# Nanobody swaps against a putative PIN family toxin component

The target is a bacterial putative toxin-antitoxin system toxin component of the PIN family.

Target sequence: MQGTEVKRIVLDTNVTVSAFFWNGNSRKIYELAKRNKIKILYSKEIEAELIRVLSYKKFGLSPHEIIPLVNDFRKTATLINIKSKIHIIKEDPTDNIFIECAINGKAKYIISGDHHLLEQKNFQGIDILKPKDFLEF

Starting nanobody, numbered sequentially: QVQLVESGGGLVQAGGSLRLSCAASGSLSDAFGVGWYRQAPGKQRELVAAIFNVLGTVYADSVKGRFTLSRDNAKNTVYLQMNSLKPEDTAVYYCNVKNYGNYWGQGTQVTVSS

Here is the predicted structure of the unmutated complex.
């Protein structure tokens, strides 16, 4: 560590799932966090949403398969306590959990492919970017 | 669509070894999970060993140190080397590949006699 603070980011759930499953831009971001080059933040609400999405039948994962994935996420990411709830996105209220975590955790970026989040572009100094755009910095 | 063909099962005495093979009809390079599960009579199917894209290779505690999962990319084949077999390892062993679909083989019987 060169004394410069590591970038603090939040991933939307689909970015995290993509990082688990495919060798693309989401995986590259996740691997940066495993090497301590960035810090991925999460909350209990984000963890719950990840478990819910991994449980979709289309992925064919049993609980015994989901648990190691979630444990890898907990080891890779940093838990943030949510002190203030946010209700800004009305079209998809679950998207507010990522903004809440970013504000409470002082993240600079939210990484998302979600249309509703990306339309915000910037919220209170937090940039909302696609995985490819984040990696091009 | 991926088709899976398992082989290498059979009857073996306790302490013996078997090598299971699973040949895939297509490339395994895009799979996010490749591995072996087993189901003993009256029990639920359980993970034995798998290569998960983000996790590397994961083994069930009951087989760790005795079983080794490997793959041969040139042959699109996954192997399970089973050493120091115990009667408790008796089960039908299923090959499983996960990508955008979830694919299973027909299973191969492994029977370990005492």
């Amino acid at each position: 560590m060169q004394g410069t603070e590591v970038k603090r980011i939040v991933l939307d759930t689909n970015v995290t799932v993509s990082a688990f499953f495919w060798n693309g831009n989401s995986r590259k971001i996740y691997e940066l966090a495993k090497r301590n080059k960035i810090k991925i933040l999460y909350s209990k609400e984000i963890e719950a949403e990840l478990i819910r999405v991994l449980s979709y039948k289309k992925f064919g994962l049993s609980p015994h398969e989901i648990i190691p994935l979630v444990n890898d996420f907990r080891k890779t990411a940093t838990l943030i306590n949510i002190k203030s709830k946010i209700h800004i996105i009305k079209e998809d209220p679950t998207d507010n959990i990522f903004i809440e975590c970013a504000i409470n955790g002082k993240a600079k970026y939210i990484i998302s492919g979600d249309h509703h989040l990306l339309e915000q572009k910037n919220f209170q100094g937090i940039d909302i970017l696609k995985p490819k755009d984040f990696l091009e910095f | 669509q991926v088709q899976l063909v398992e082989s290498g099962g059979g009857l073996v005495q306790a302490g013996g070894s078997l090598r299971l093979s699973c040949a895939a009809s297509g490339s395994l390079s895009d799979a996010f999970g490749v591995g072996w599960y087993r189901q003993a009579p009256g029990k639920q199917r359980e993970l034995v060993a798998a290569i998960f894209n983000v996790l590397g290779t994961v083994y069930a505690d009951s087989v760790k140190g005795r079983f080794t999962l490997s793959r041969d990319n040139a042959k699109n084949t996954v192997y399970l080397q089973m050493n120091s077999l115990k009667p408790e390892d008796t089960a039908v062993y299923y090959c499983n590949v996960k990508n955008y679909g979830n694919y299973w083989g027909q299973g191969t019987q492994v029977t370990v006699s005492s």

All structures and effects on binding reported here were computed, not measured.

## Lysine 98 to histidine

In the starting design, the initial baseline, CDR3 residue Lys98 lay against target Gly60 and Leu61 and formed a salt bridge with target Glu65. With histidine, predicted affinity fell. The complex could not be modelled reliably, perhaps because shorter, mostly neutral histidine cannot sustain that bridge.

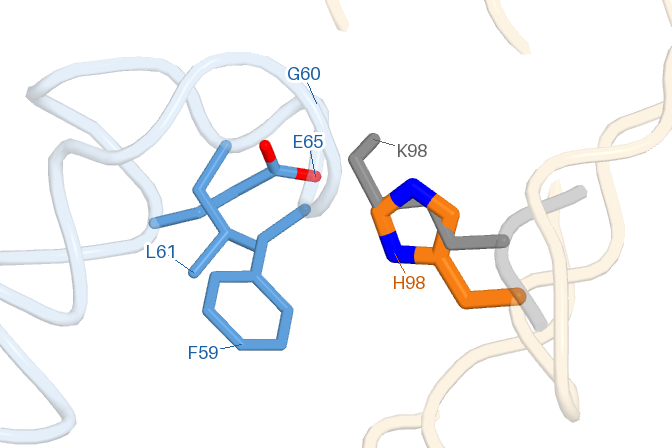
Lysine 98 to histidine near target Gly60, Leu61 and Glu65, with the old side chain gray, the new one orange and target residues blue. Here and below, any dashes link polar atoms that lie close in one sampled model; some don't hold up in repeat predictions, and the text doesn't count them.

## Valine 54 to glutamine and asparagine 96 to arginine

Val54 in CDR2 touched target Phe20, Arg27 and Tyr30, and its backbone hydrogen-bonded to target Lys34; Asn96 in CDR3 had no stable contact. Predicted affinity fell for the pair, and the binding mode became uncertain. Polar glutamine may suit this partly aromatic patch poorly, but neither swap was tested alone.

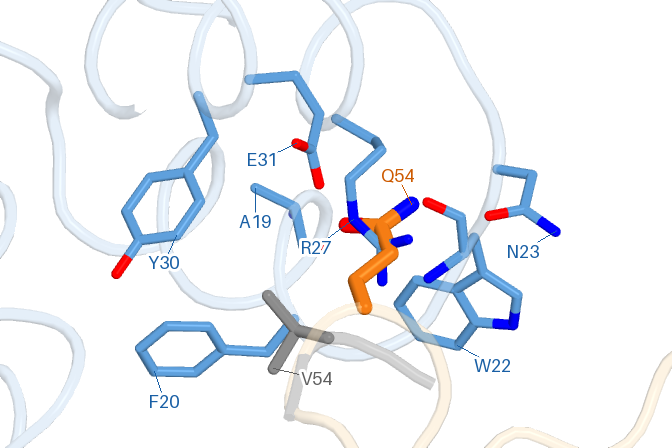
Valine 54 to glutamine, overlaid on the earlier pose, near target Phe20, Arg27 and Tyr30.

## Tyrosine 100 to aspartate

The ring of CDR3 residue Tyr100 rested on Trp22, in a target loop. Aspartate left predicted affinity essentially unchanged. It made no lasting contact, suggesting that the ring had contributed little.

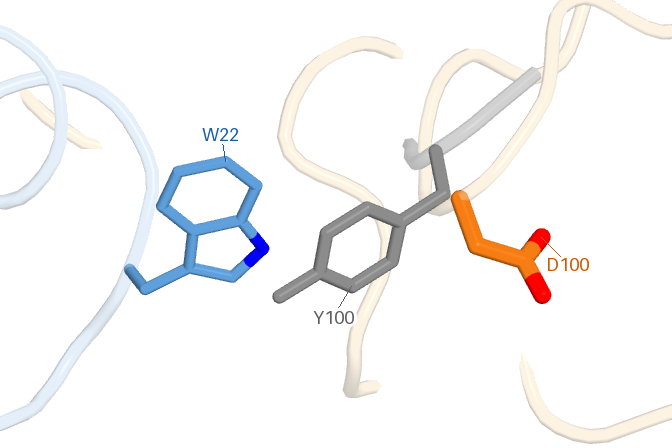
Tyrosine 100 to aspartate beside target Trp22.

## Phenylalanine 32 to methionine and tyrosine 100 to serine

Phe32 in CDR1 contacted target Phe21, while Tyr100 contacted target Trp22. Replacing both lowered predicted affinity and left the docking unresolved. Since position 100 had tolerated aspartate, losing the Phe32 ring was the likelier cause, though this was not isolated.

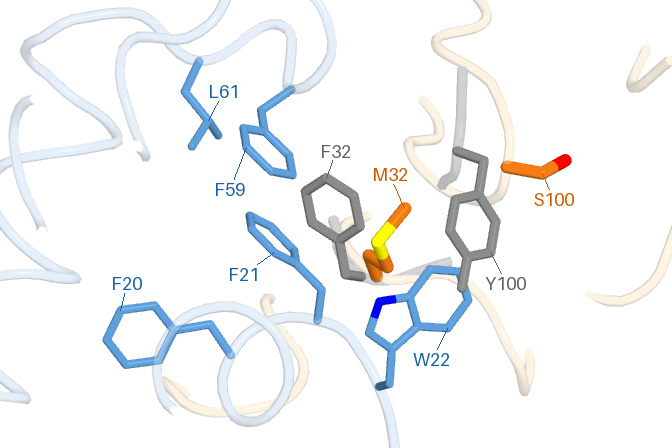
Phenylalanine 32 to methionine and tyrosine 100 to serine near target Phe21 and Trp22.

## Lysine 98 to asparagine

This candidate again replaced the lysine paired with target Glu65. Predicted affinity dropped, and no dependable complex emerged. Like histidine, asparagine lacks lysine's reach and full positive charge, both probably useful here.

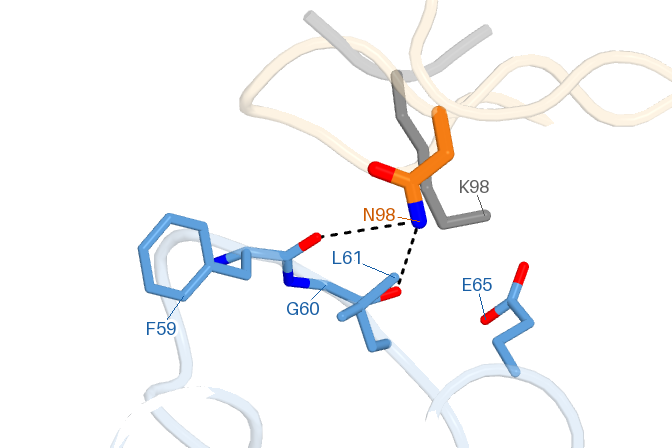
Lysine 98 to asparagine near target Gly60, Leu61 and Glu65.

## Leucine 55 to phenylalanine and tyrosine 100 to valine

Leu55 in CDR2 lay along a target helix at Pro68, Leu69 and Asp72, and Tyr100 met target Trp22. The double swap reduced predicted affinity. The nanobody's placement was uncertain; a rigid ring at 55 may have crowded the helix, although valine could also have contributed.

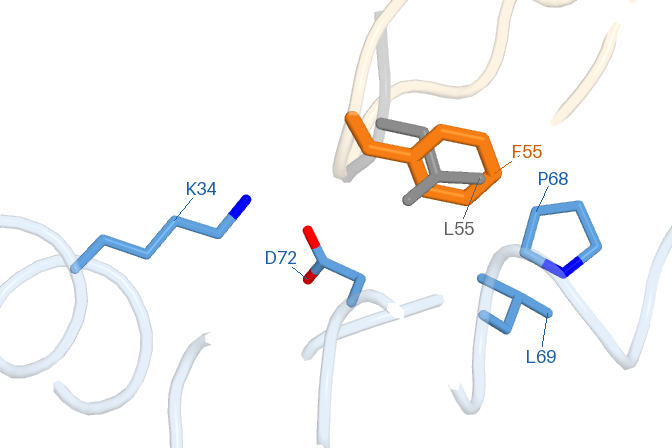
Leucine 55 to phenylalanine near target Pro68, Leu69 and Asp72.

## Tyrosine 100 to histidine

A smaller ring replaced the tyrosine lying against target Trp22. Predicted affinity held about level, and the starting design remained the baseline. His100 kept the contact, but keeping it seemed to matter as little as losing it had with aspartate.

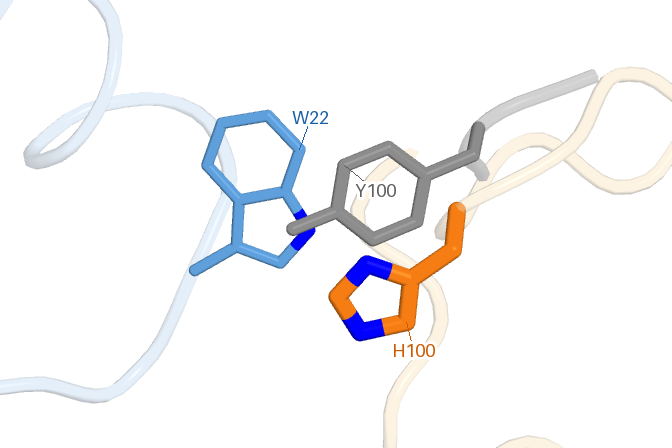
Tyrosine 100 to histidine beside target Trp22.

## Glycine 33 to leucine

Gly33 in CDR1 had no consistent contact with the target. With leucine, predicted affinity rose sharply, and this candidate became the baseline. Leu33 packed against target Glu65. Nanobody Phe32 also reached target Leu61, and Phe52 reached target Pro68 and Leu69, while Lys98 lost touch with target Leu61. Leucine probably filled a gap beside the glutamate's carbon chain and may have steadied the neighboring loops.

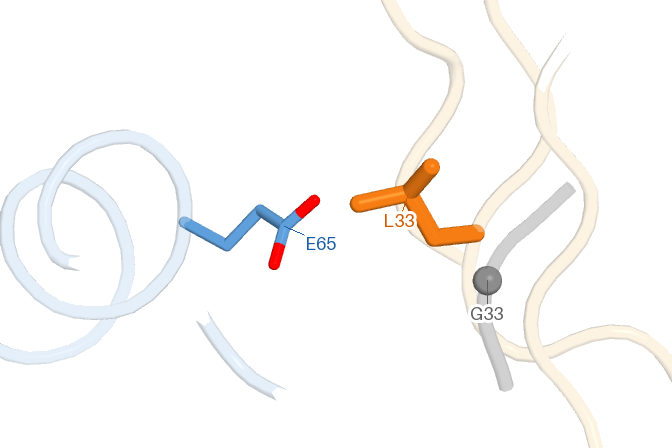
Glycine 33 to leucine beside target Glu65.

## Valine 54 to isoleucine

Val54, which sat against target Phe20, Arg27 and Tyr30, was lengthened by one carbon. Predicted affinity rose, and the swap joined the baseline. Ile54 kept those partners without the original backbone hydrogen bond to target Lys34, and nanobody Lys98 regained packing against target Gly60 and Leu61. The larger hydrophobic side chain likely filled the patch more completely.

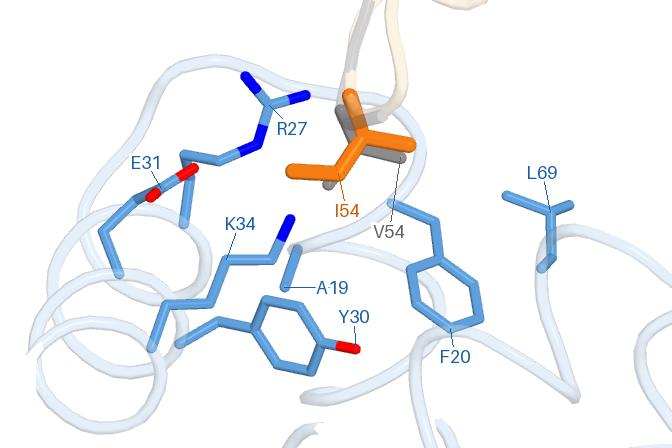
Valine 54 to isoleucine near target Phe20, Arg27, Tyr30 and Lys34.

## Phenylalanine 52 to tyrosine and valine 58 to methionine

In CDR2, Phe52 covered target Glu65, Pro68 and Leu69, whereas Val58 only grazed target Pro68. Together the swaps raised predicted affinity, and both were carried forward. Tyr52 preserved the ring's contacts and added a hydrogen bond to the target backbone at Glu65, while the longer Met58 settled against Pro68. Either or both could explain the gain.

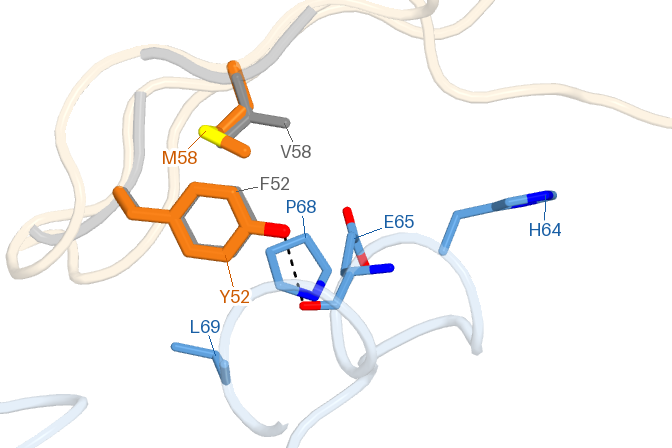
Phenylalanine 52 to tyrosine and valine 58 to methionine near target Glu65, Pro68 and Leu69.

## Phenylalanine 32 to isoleucine

In the updated baseline, Phe32 leaned on target Phe21. Predicted affinity fell with isoleucine. Ile32 still touched Phe21, so the contacts alone did not explain the loss; a flat aromatic ring may fit that partner better than a branched chain.

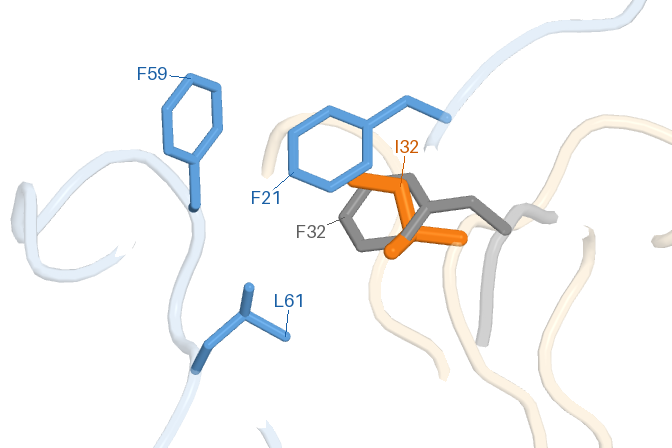
Phenylalanine 32 to isoleucine near target Phe21, Phe59 and Leu61.

## Serine 29 to alanine and phenylalanine 32 to isoleucine

Ser29 in CDR1 had no regular target partner, while Phe32 adjoined target Phe21. This candidate also fell below the baseline in predicted affinity. Ala29 remained disengaged, Ile32 kept its contact, and nanobody Tyr100 gained one with target Phe59. Isoleucine, already unfavorable alone, probably accounted for the decline.

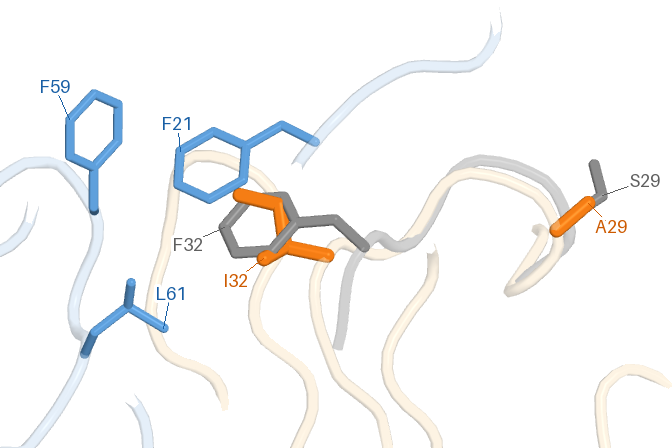
Serine 29 to alanine and phenylalanine 32 to isoleucine, with target Phe21, Phe59 and Leu61.

## Glycine 56 to leucine

Gly56 in CDR2 made no persistent target contact. Leucine brought a steep fall in predicted affinity. Leu56 reached target Pro68, but its neighbor Leu55 lost target Pro68, Leu69 and Asp72. New contacts of nanobody Phe32 with target Phe59 and Leu61, and of Asn53 with target Phe21, did not compensate. The added bulk, or the loss of glycine's backbone freedom, probably distorted the loop.

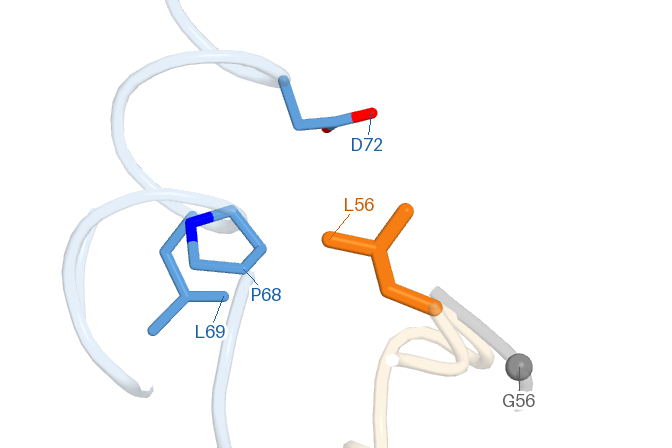
Glycine 56 to leucine near target Pro68, Leu69 and Asp72.

## Tyrosine 52 to histidine

Tyr52 spanned target Glu65, Pro68 and Leu69 and hydrogen-bonded to the Glu65 backbone. Predicted affinity fell far below the baseline with histidine, and no trustworthy arrangement was found. The smaller, more polar ring probably could not cover the helix as phenylalanine and tyrosine had.

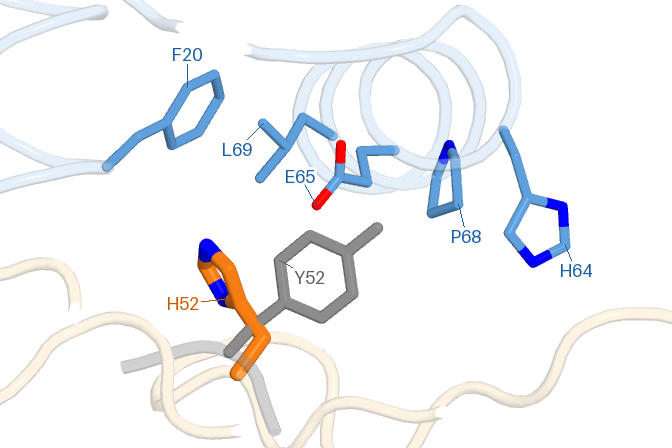
Tyrosine 52 to histidine near target Glu65, Pro68 and Leu69.

## Threonine 57 to isoleucine

Thr57 in CDR2 did not steadily engage the target. Predicted affinity scarcely moved with isoleucine, and the swap was not kept. Ile57 found no partner either, so its extra hydrophobic surface apparently went unused.

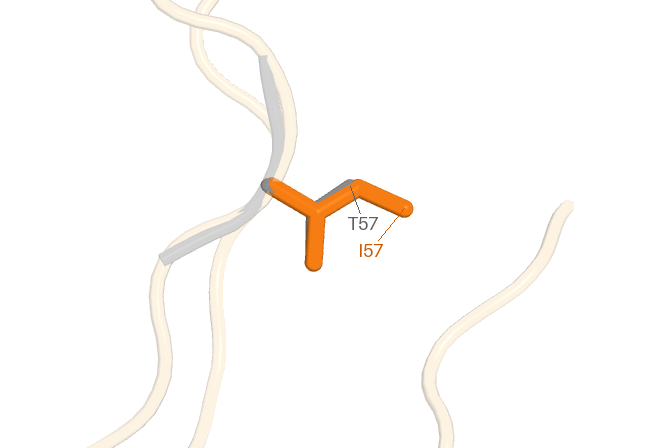
Threonine 57 to isoleucine, with no target residue close enough to draw.

## Tyrosine 100 to tryptophan and asparagine 102 to tryptophan

In CDR3, Tyr100 contacted target Trp22 and Asn102 just brushed target Gly60. The two tryptophans lowered predicted affinity substantially. Trp100 retained the Trp22 contact, and Trp102 spread over target Lys58, Phe59 and Gly60. These added contacts did not explain the loss; the bulky rings may have strained CDR3, but their effects were not separated.

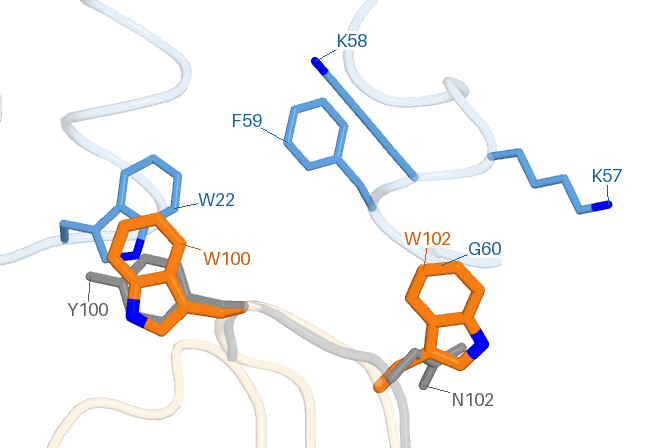
Tyrosine 100 and asparagine 102 to tryptophan near target Trp22, Lys58, Phe59 and Gly60.

## Tyrosine 52 to methionine and asparagine 53 to methionine

Tyr52 held target Glu65, Pro68 and Leu69, and its CDR2 neighbor Asn53 by now hydrogen-bonded to target Arg27. A large fall in predicted affinity followed the swaps. Met52 kept only Glu65 and Leu69, and Met53 merely touched Arg27. Both hydrogen bonds disappeared, as did the salt bridge from nanobody Lys98 to target Glu65. These polar losses plausibly drove the decline, though neither swap could be singled out.

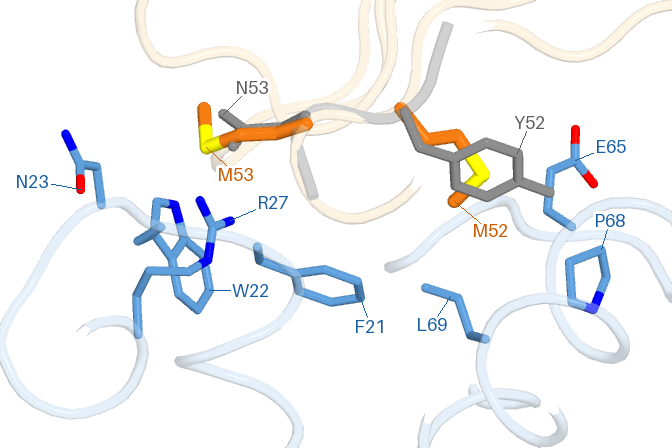
Tyrosine 52 and asparagine 53 to methionine near target Arg27, Glu65, Pro68 and Leu69.

## Final design and target preferences

The best design combined glycine 33 to leucine, valine 54 to isoleucine, phenylalanine 52 to tyrosine and valine 58 to methionine. Its predicted affinity was far above that of the start, and its interface was modelled with confidence.

Final nanobody: QVQLVESGGGLVQAGGSLRLSCAASGSLSDAFLVGWYRQAPGKQRELVAAIYNILGTMYADSVKGRFTLSRDNAKNTVYLQMNSLKPEDTAVYYCNVKNYGNYWGQGTQVTVSS

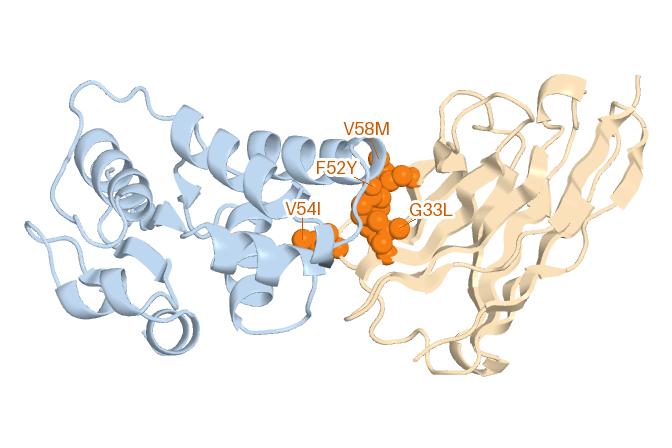
The final complex, with the target pale blue, the nanobody pale orange and side chains that differ from the start as orange spheres.

The predictions favored surrounding target Glu65 with a long positive side chain at nanobody position 98, leucine at 33 and a six-membered aromatic ring at 52, with framework Tyr37 hydrogen-bonding to it throughout the start and final models. Along the same helix, Tyr52, Leu55 and Met58 covered target Pro68. On the adjoining surface, the models preferred isoleucine at 54 against target Phe20, Arg27 and Tyr30, and phenylalanine at 32 against target Phe21, while polar Asn53 bonded to target Arg27.

Positions 57 and 100 tolerated the single swaps tried, without predicted gain. The predictions argued against shorter, neutral residues at 98, losing the ring at 32, histidine at 52, bulk at Gly56 and paired tryptophans in CDR3. Added size was favored where it appeared to fill space without dislodging existing contacts.